# Mutating a minibinder against the phosphocarrier protein HPr

The target was HPr from Oscillospiraceae, a small protein that carries phosphate in the bacterial phosphotransferase system.

Target sequence: MCIIMLEKKFTIGCKQGFHLRPAQALMEAATGFSSSIVVKKDNSDNEADAKSILGLMSLGLDYNQPVTVVVEGDDEADALAAVEKLFLSNFGE

Starting binder sequence: MSAEEMLEVIREFVRNIRRDGVASARLARAFEREMLRAARKFKSARDRRTFREIFREYMRLVQ

The two are predicted to dock like this:
């Protein structure tokens, strides 16, 4: 049942960039879902599994960096909603 | 991604831990697993030595 894939564009609102604390928040939220969740750094070939803390930190996401989040799986709608909530709240920062 | 780039990411993670502490055991376990998995791909003796030094510091910080 994986014929639907969701994607949504976001912009990094963390003024100090996407450092360990936002990366941890995203990873911890992402691991609660069975869906694949991938963060793509727009205007580059770089992407990371949102469930990988090293992957997320390796993207080098600065303030105002556009990203595309791609979600695919049985709980993809719930997963995307959770990710969206984090981006809207700037990961609690 | 090159070994040099990955080592720099690992250094940055440990630097953040040194400055702020680790926020949870889950984060520490995830990072440890990913570091050890990444280290299997370091081919040069220099890169492996660099990783071992960083990993020792990580272990000391999370004890």
């Amino acid at each position: 049942m994986c014929i639907i894939m969701l994607e949504k564009k976001f912009t990094i609102g963390c003024k100090q960039g996407f450092h360990l604390r936002p990366a941890q928040a995203l990873m911890e939220a992402a691991t609660g879902f069975s869906s694949s969740i991938v963060v793509k750094k727009d205007n580059s070939d770089n992407e990371a599994d949102a469930k990988s803390i090293l992957g997320l930190m390796s993207l080098g996401l600065d303030y105002n960096q556009p990203v595309t989040v791609v979600v695919e799986g049985d709980d993809e709608a719930d997963a995307l909603a959770a990710v969206e909530k984090l981006f809207l709240s700037n990961f609690g920062e | 991604m090159s070994a040099e780039e990955m080592l720099e990411v690992i250094r940055e993670f440990v630097r953040n831990i040194r400055r702020d502490g680790v926020a949870s055991a889950r984060l520490a376990r995830a990072f440890e697993r990913e570091m050890l998995r990444a280290a299997r791909k370091f081919k040069s003796a220099r890169d492996r030595r660099t990783f071992r030094e960083i990993f020792r510091e990580y272990m000391r910080l999370v004890q």

The site on HPr was mostly helical, with hydrophobic Leu20, Ile53, Leu54 and Met57 alongside polar Gln24, Glu28, Ser52 and Ser58. The 63-residue binder met it chiefly through its first two helices and the loop between them.

All structures and binding changes here were computed, and none was measured in the lab. Each mutant was built on, and compared with, the best design up to that point, called the baseline.

## V9T and E12L

In binder helix 1, Val9 rested against target Ser58 and Glu12 against target Met57. Upon mutation to threonine and leucine, respectively, the complex was predicted to form more readily, and both mutations were kept.

Thr9 reached target Leu54 and Met57 as well as Ser58, while Leu12 stayed on Met57. Either the broader packing or the removal of a charge beside methionine may have helped.

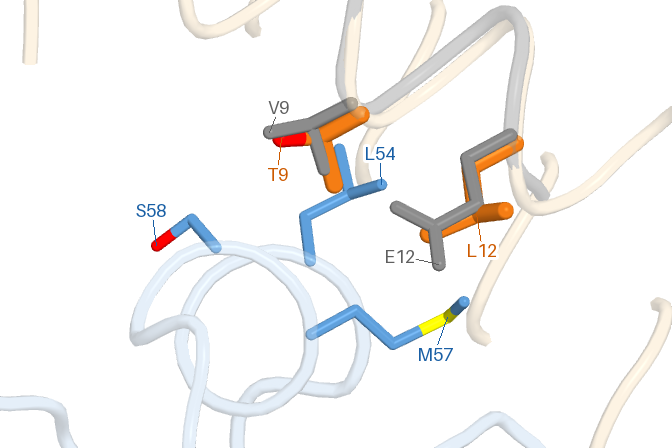
V9T and E12L near target Leu54, Met57 and Ser58, with old side chains in gray, new ones in orange and target residues in blue. The close-ups each come from a single predicted structure, whose polar contacts are dashed; only those that persist from model to model count as bonds in the text.

## M35Q

Met35, in binder helix 2, only grazed target Leu54. The predicted effect of glutamine here was strongly detrimental, and methionine stayed.

The mutant could not be placed reliably on HPr. So faint a contact hardly explained the loss, though a polar amide may have disturbed the binder's own hydrophobic packing.

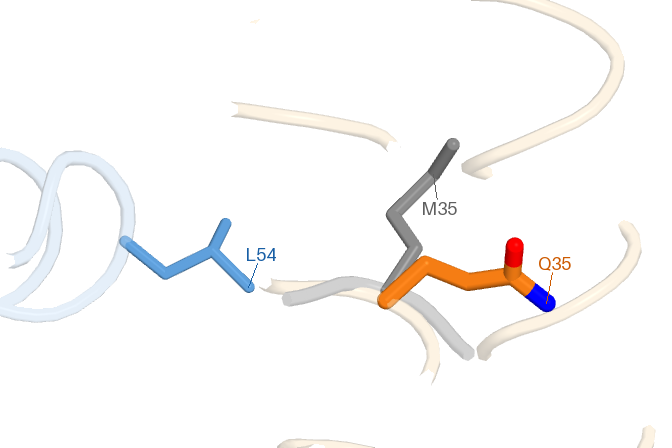
M35Q beside target Leu54.

## L12G and F31M

Binder Leu12 lay against target Met57, and Phe31, in helix 2, against target Leu54. Compared with the baseline, L12G with F31M produced looser predicted binding and was dropped.

No dependable complex emerged. Glycine could have destabilized helix 1, or flexible methionine could have been a poor substitute for the rigid ring.

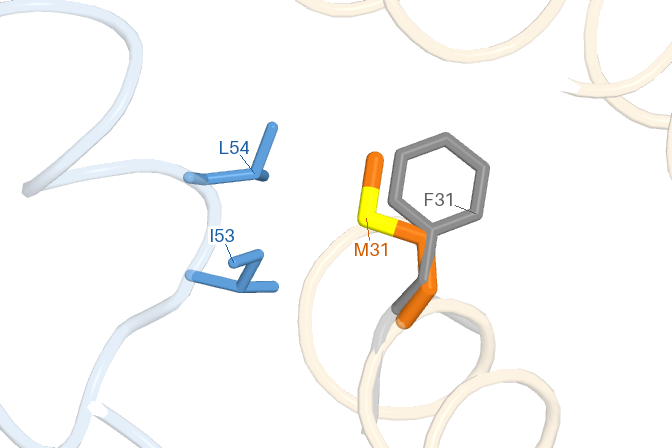
F31M beside target Ile53 and Leu54.

## F13W

Phe13, in binder helix 1, sat among target Leu20, Ile53 and Met57. The prediction marked its replacement by tryptophan as sharply affinity-reducing, so the baseline stood.

The mutant's position on HPr was uncertain. The larger indole ring was probably too bulky for this hydrophobic patch.

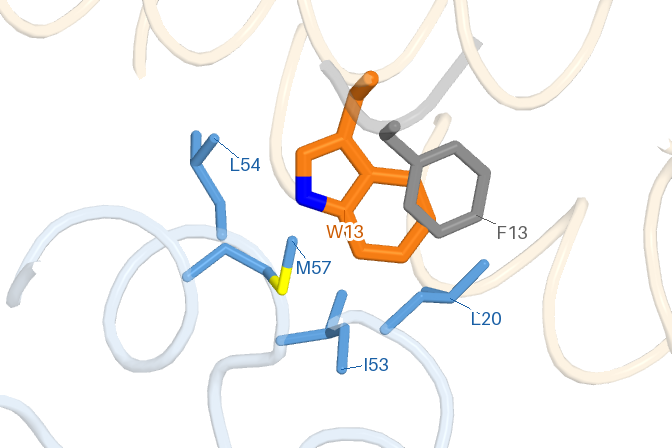
F13W with target Leu20, Ile53, Leu54 and Met57.

## N16V, S24Y and F31V

Binder Asn16 touched target Leu20, the loop residue Ser24 hydrogen-bonded to target Gln24 and Glu28, and Phe31 met target Leu54. With N16V, S24Y and F31V, the complex was expected to form far less readily, and the set was discarded.

There was no trustworthy structure to inspect. Crowding in helix 1, lost serine hydrogen bonds or a gap left by the ring could each have contributed.

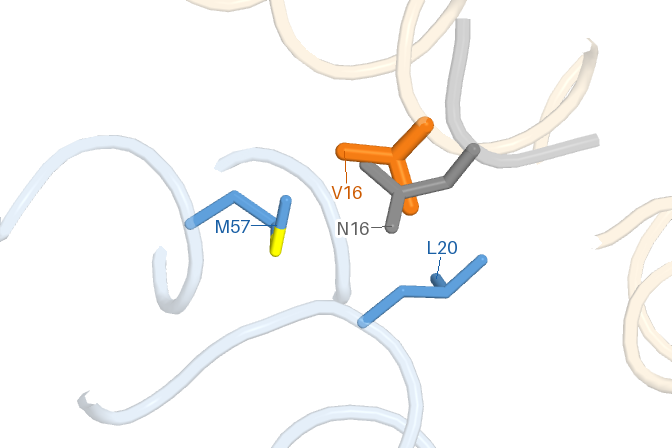
N16V near target Leu20 and Met57.

## F13L

Binder Phe13, still against target Leu20, Ile53 and Met57, next became leucine. The computed effect on binding was strongly favorable, and F13L joined the baseline.

Leu13 kept only target Ile53, but the surrounding contacts shifted. Binder Asn16 reached target Met57, binder Arg26 formed a salt bridge with target Glu28, and binder Phe31 left target Leu54 and gained Leu20. Binder Leu27 lost target Ile53. A smaller hydrophobic side chain plausibly let both helices settle into a better fit, even though it touched less itself.

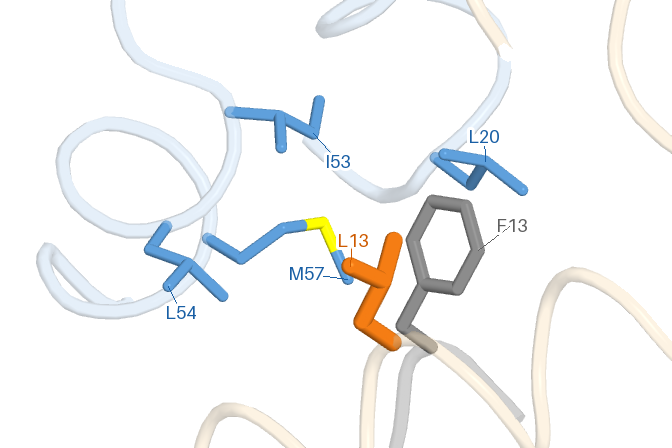
F13L with target Leu20, Ile53, Leu54 and Met57.

## L27M

Leu27, in binder helix 2, leaned on target Gln24. Relative to the baseline, methionine gave roughly equivalent predicted binding, so leucine remained.

The new side chain touched target Gln24 and Met27, and binder Asn16 gained a hydrogen bond to the backbone of target Leu20. These additions brought no clear benefit, suggesting that either hydrophobic residue would serve.

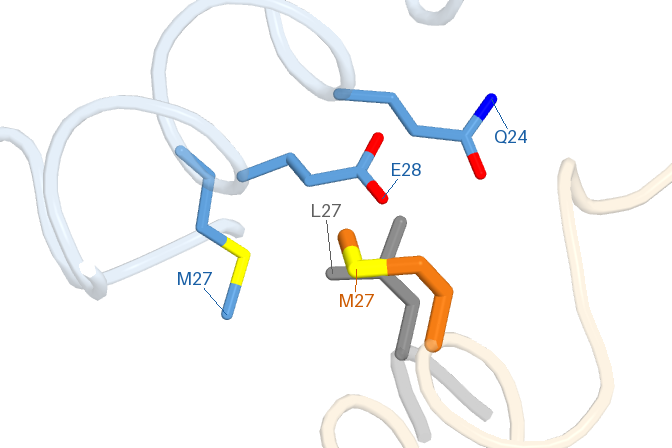
Binder L27M beside target Gln24, Met27 and Glu28.

## M1I, R19K and V22F

Binder Met1, Arg19 and Val22 made only glancing contact with target Ser58, His19 and Gln24, respectively. Together, M1I, R19K and V22F were predicted to be strongly affinity-reducing and were not kept.

Ile1 still brushed target Ser58, while Lys19 and Phe22 had no lasting partners. Some contacts appeared elsewhere, but binder Thr9, Leu12 and Leu13 lost target Leu54, Met57 and Ile53, respectively. Changes at the rim may thus have shifted helix 1.

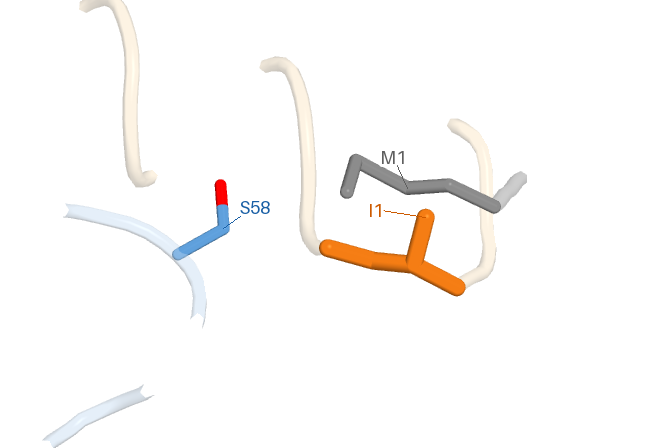
M1I beside target Ser58.

## L13N, N16Y and L27Q

Binder Leu13 contacted target Ile53, Asn16 met target Leu20 and Met57, and Leu27 met target Gln24. After L13N, N16Y and L27Q, the modelled complex formed much less readily, leaving the baseline unchanged.

No convincing binding arrangement was found. Swapping leucines for amides probably weakened hydrophobic packing, and tyrosine may have been too large.

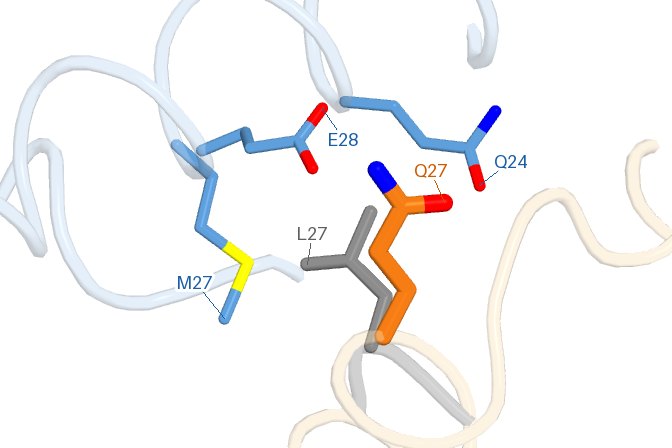
L27Q, with the mutant laid onto the baseline's pose, near target Gln24, Met27 and Glu28.

## D20N and F31W

Binder Asp20 skimmed target Arg21, while Phe31 now nestled among target Leu20, Gln24, Met27 and Ile53. The effect of D20N with F31W on predicted binding was highly detrimental, and neither was retained.

Trp31 kept the same partners, but Asn20 made no stable contact. Among other shifts, the salt bridge from binder Arg26 to target Glu28 disappeared. The bigger ring may have displaced helix 2, or losing the negative charge near target Arg21 may have mattered.

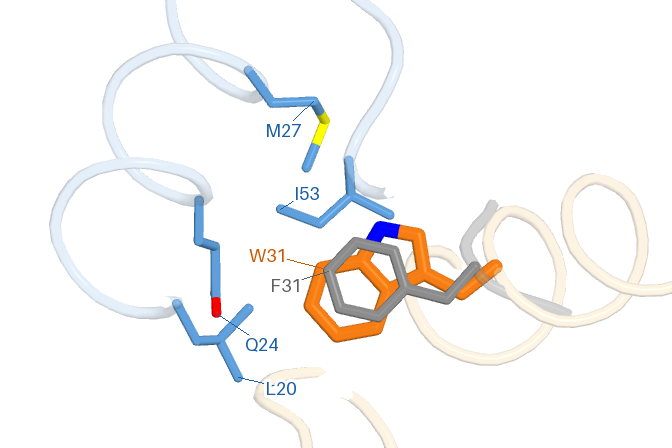
F31W among target Leu20, Gln24, Met27 and Ile53.

## N16L

Asn16, in binder helix 1, lay against target Leu20 and Met57. Leucine in its place produced much looser predicted binding than the baseline and was rejected.

Leu16 held only target Leu20. Despite gains elsewhere, binder Leu12 lost target Met57, binder Leu13 lost target Ile53, and binder Arg26 lost its salt bridge. Leucine matched its hydrophobic neighbors chemically, so its shape or bulk was the likelier problem.

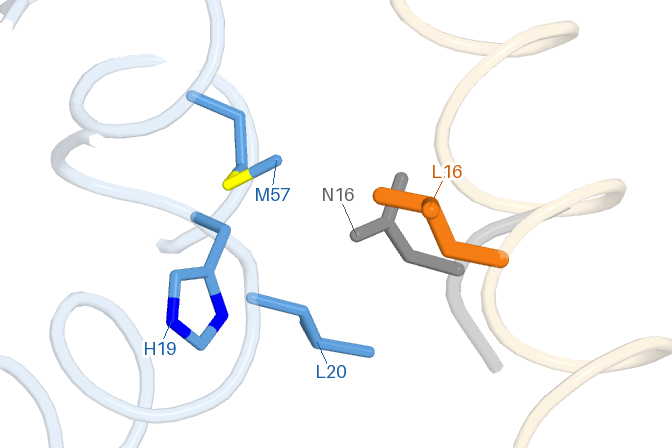
N16L near target His19, Leu20 and Met57.

## I17M, A23N and E34L

Binder Ile17 touched target Leu20, and the backbone of Ala23 hydrogen-bonded to target Gln24. Binder Glu34 lay along target Ser52, Ile53 and Leu54, hydrogen-bonding to the serine and to the backbone of the others. I17M, A23N and E34L were computed to be severely affinity-reducing and were set aside.

The mutant had no well-defined placement. Glutamate's carboxylate suited the exposed backbone amides at the start of a target helix, and leucine could not make such bonds. That was a plausible cause, although the other mutations could have shared the blame.

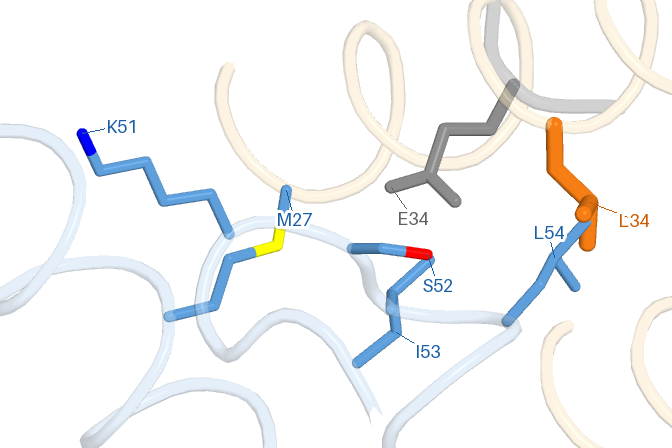
E34L, with the mutant laid onto the baseline's pose, near target Met27, Lys51, Ser52, Ile53 and Leu54.

## G21P and A23L

In the binder's loop, Gly21 lightly touched target Leu20 and Gln24, and Ala23 made its backbone hydrogen bond to that glutamine. With proline and leucine in their places, the complex was predicted to form far less readily, so the loop stayed as it was.

Neither new residue held on to HPr, and helix 1 lost packing against target Leu54 and Met57. Proline's restricted backbone or leucine's bulk may have reshaped the turn.

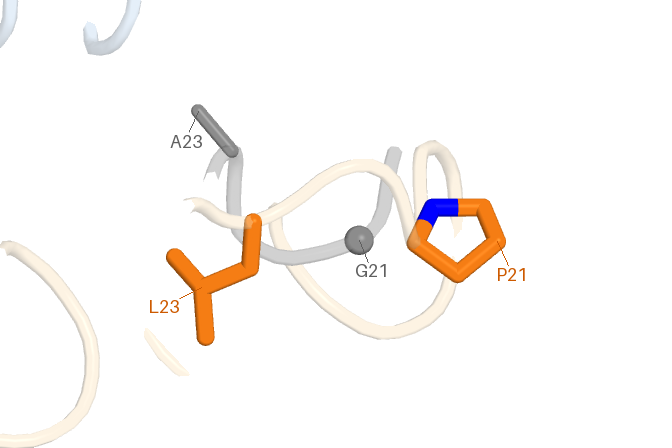
G21P and A23L, with the old binder laid onto the new pose and no target residue close enough to draw.

## L27A, A30K and E34Q

Along binder helix 2, Leu27 met target Gln24, Ala30 grazed target Met27, and Glu34 bonded to target Ser52, Ile53 and Leu54. The expected effect of L27A, A30K and E34Q on binding was very detrimental, and none was carried forward.

Ala27 scarcely reached target Glu28 and Thr31, while Lys30 lay against target Lys51. Gln34 hydrogen-bonded to the backbone of target Lys51 and Ile53, but no longer to Ser52 or Leu54. Reduced packing, neighboring positive charges and the missing carboxylate were all possible causes.

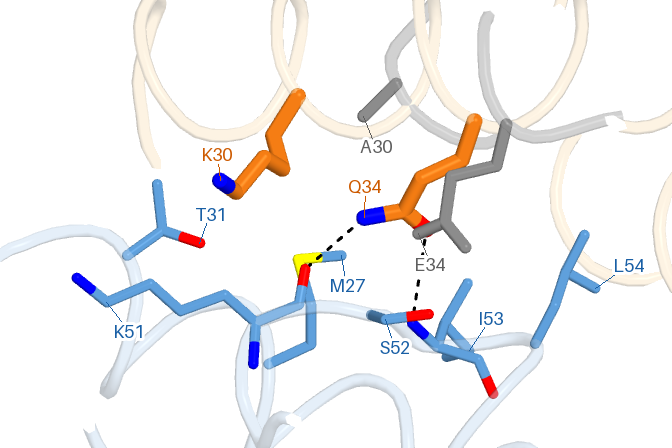
E34Q and A30K with target Met27, Thr31, Lys51, Ser52, Ile53 and Leu54.

## L12M

Binder Leu12 rested on target Met57. Compared with the baseline, methionine produced about the same predicted binding and was not adopted.

Met12 kept the same partner, suggesting that this position did not demand a precise hydrophobic shape.

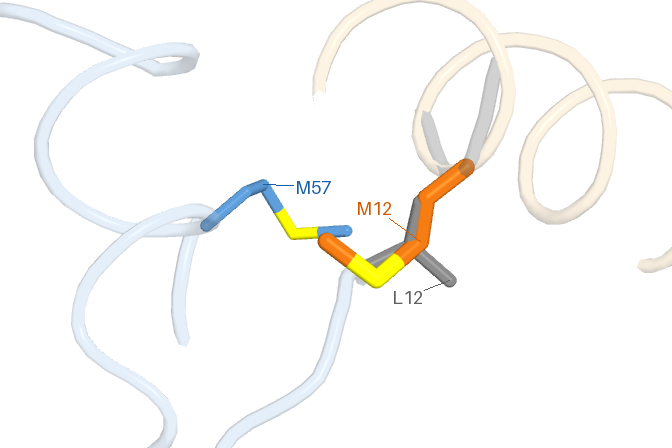
L12M beside target Met57.

## N16G, I17V and I54L

Binder Asn16 touched target Leu20 and Met57, and Ile17 touched target Leu20. Ile54, in binder helix 3, had no consistent contact with HPr. The prediction classed N16G, I17V and I54L together as affinity-enhancing, and this mutant became the baseline.

Gly16 only brushed target Leu20, while Val17 stayed against it and binder Leu13 now reached it too. The backbone of binder Gly21 gained a hydrogen bond to target Gln24, though binder Leu12 lost target Met57. Smaller side chains may have let helix 1 approach more closely, but no single mutation could be credited.

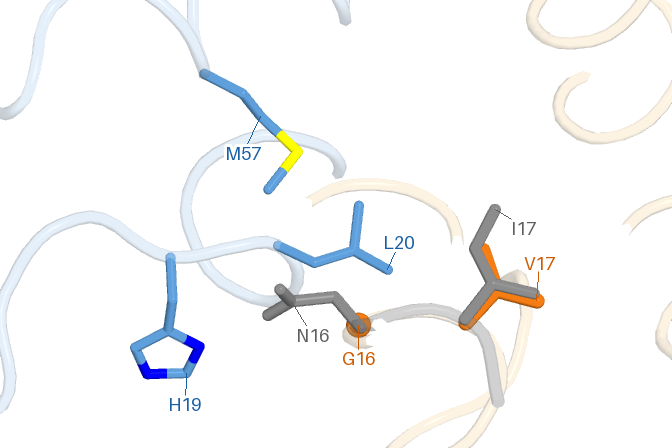
N16G and I17V near target His19, Leu20 and Met57.

## T9Q and G16I

Binder Thr9 fitted against target Leu54, Met57 and Ser58, while Gly16 hardly met target Leu20. Upon T9Q and G16I, the complex was predicted to form much less readily, and both were dropped.

No reliable bound structure resulted. Both mutations added bulk to the contact face of helix 1, and either could have pushed it away from HPr.

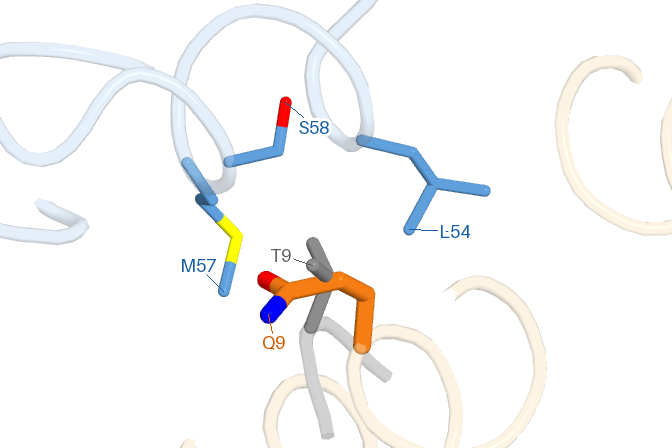
T9Q with target Leu54, Met57 and Ser58.

## The resulting design

The best design overall carried V9T, E12L, F13L, N16G, I17V and I54L. It was predicted to bind far better than the starting binder, with a confidently modelled interface.

Final sequence: MSAEEMLETIRLLVRGVRRDGVASARLARAFEREMLRAARKFKSARDRRTFRELFREYMRLVQ

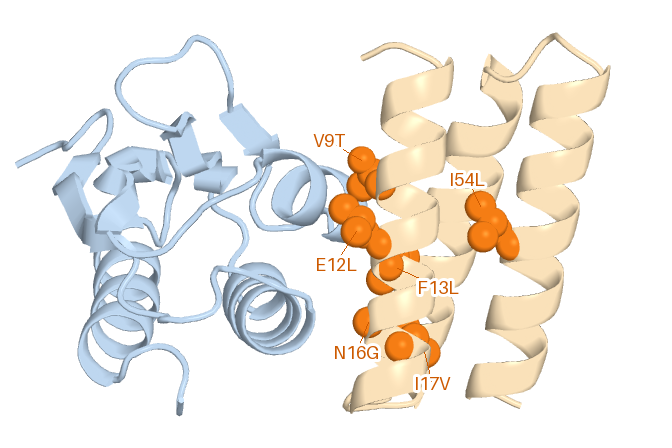
The whole final complex, with the target in pale blue, the binder in pale orange and side chains that differ from the start as orange spheres.

## What HPr wanted from a binder

The predictions favored compact side chains along binder helix 1, where Thr9, Ile10, Leu13 and Val17, joined by Met6, covered the target's hydrophobic patch of Leu20, Ile53, Leu54 and Met57. Binder position 13 gave the clearest lesson: leucine fared far better than phenylalanine, and tryptophan far worse. Glycine at 16 belonged to the best combination, whereas every mutant with a hydrophobic or aromatic residue there lost ground. Binder positions 12 and 27 accepted either leucine or methionine.

On binder helix 2, the favored design kept Phe31 against target Leu20, Met27 and Ile53, and the Glu34 carboxylate bonded to target Ser52 and the adjoining backbone. Binder Asp20 paired with target Arg21, and the small loop residues Gly21 and Ala23 offered their backbones to target Gln24. These positions changed only in combinations, so their individual importance was less certain.

Overall, the predictions favored preserving that glutamate and the small loop residues, and avoiding extra bulk on the contact face of helix 1 or a polar replacement such as glutamine for binder Met35.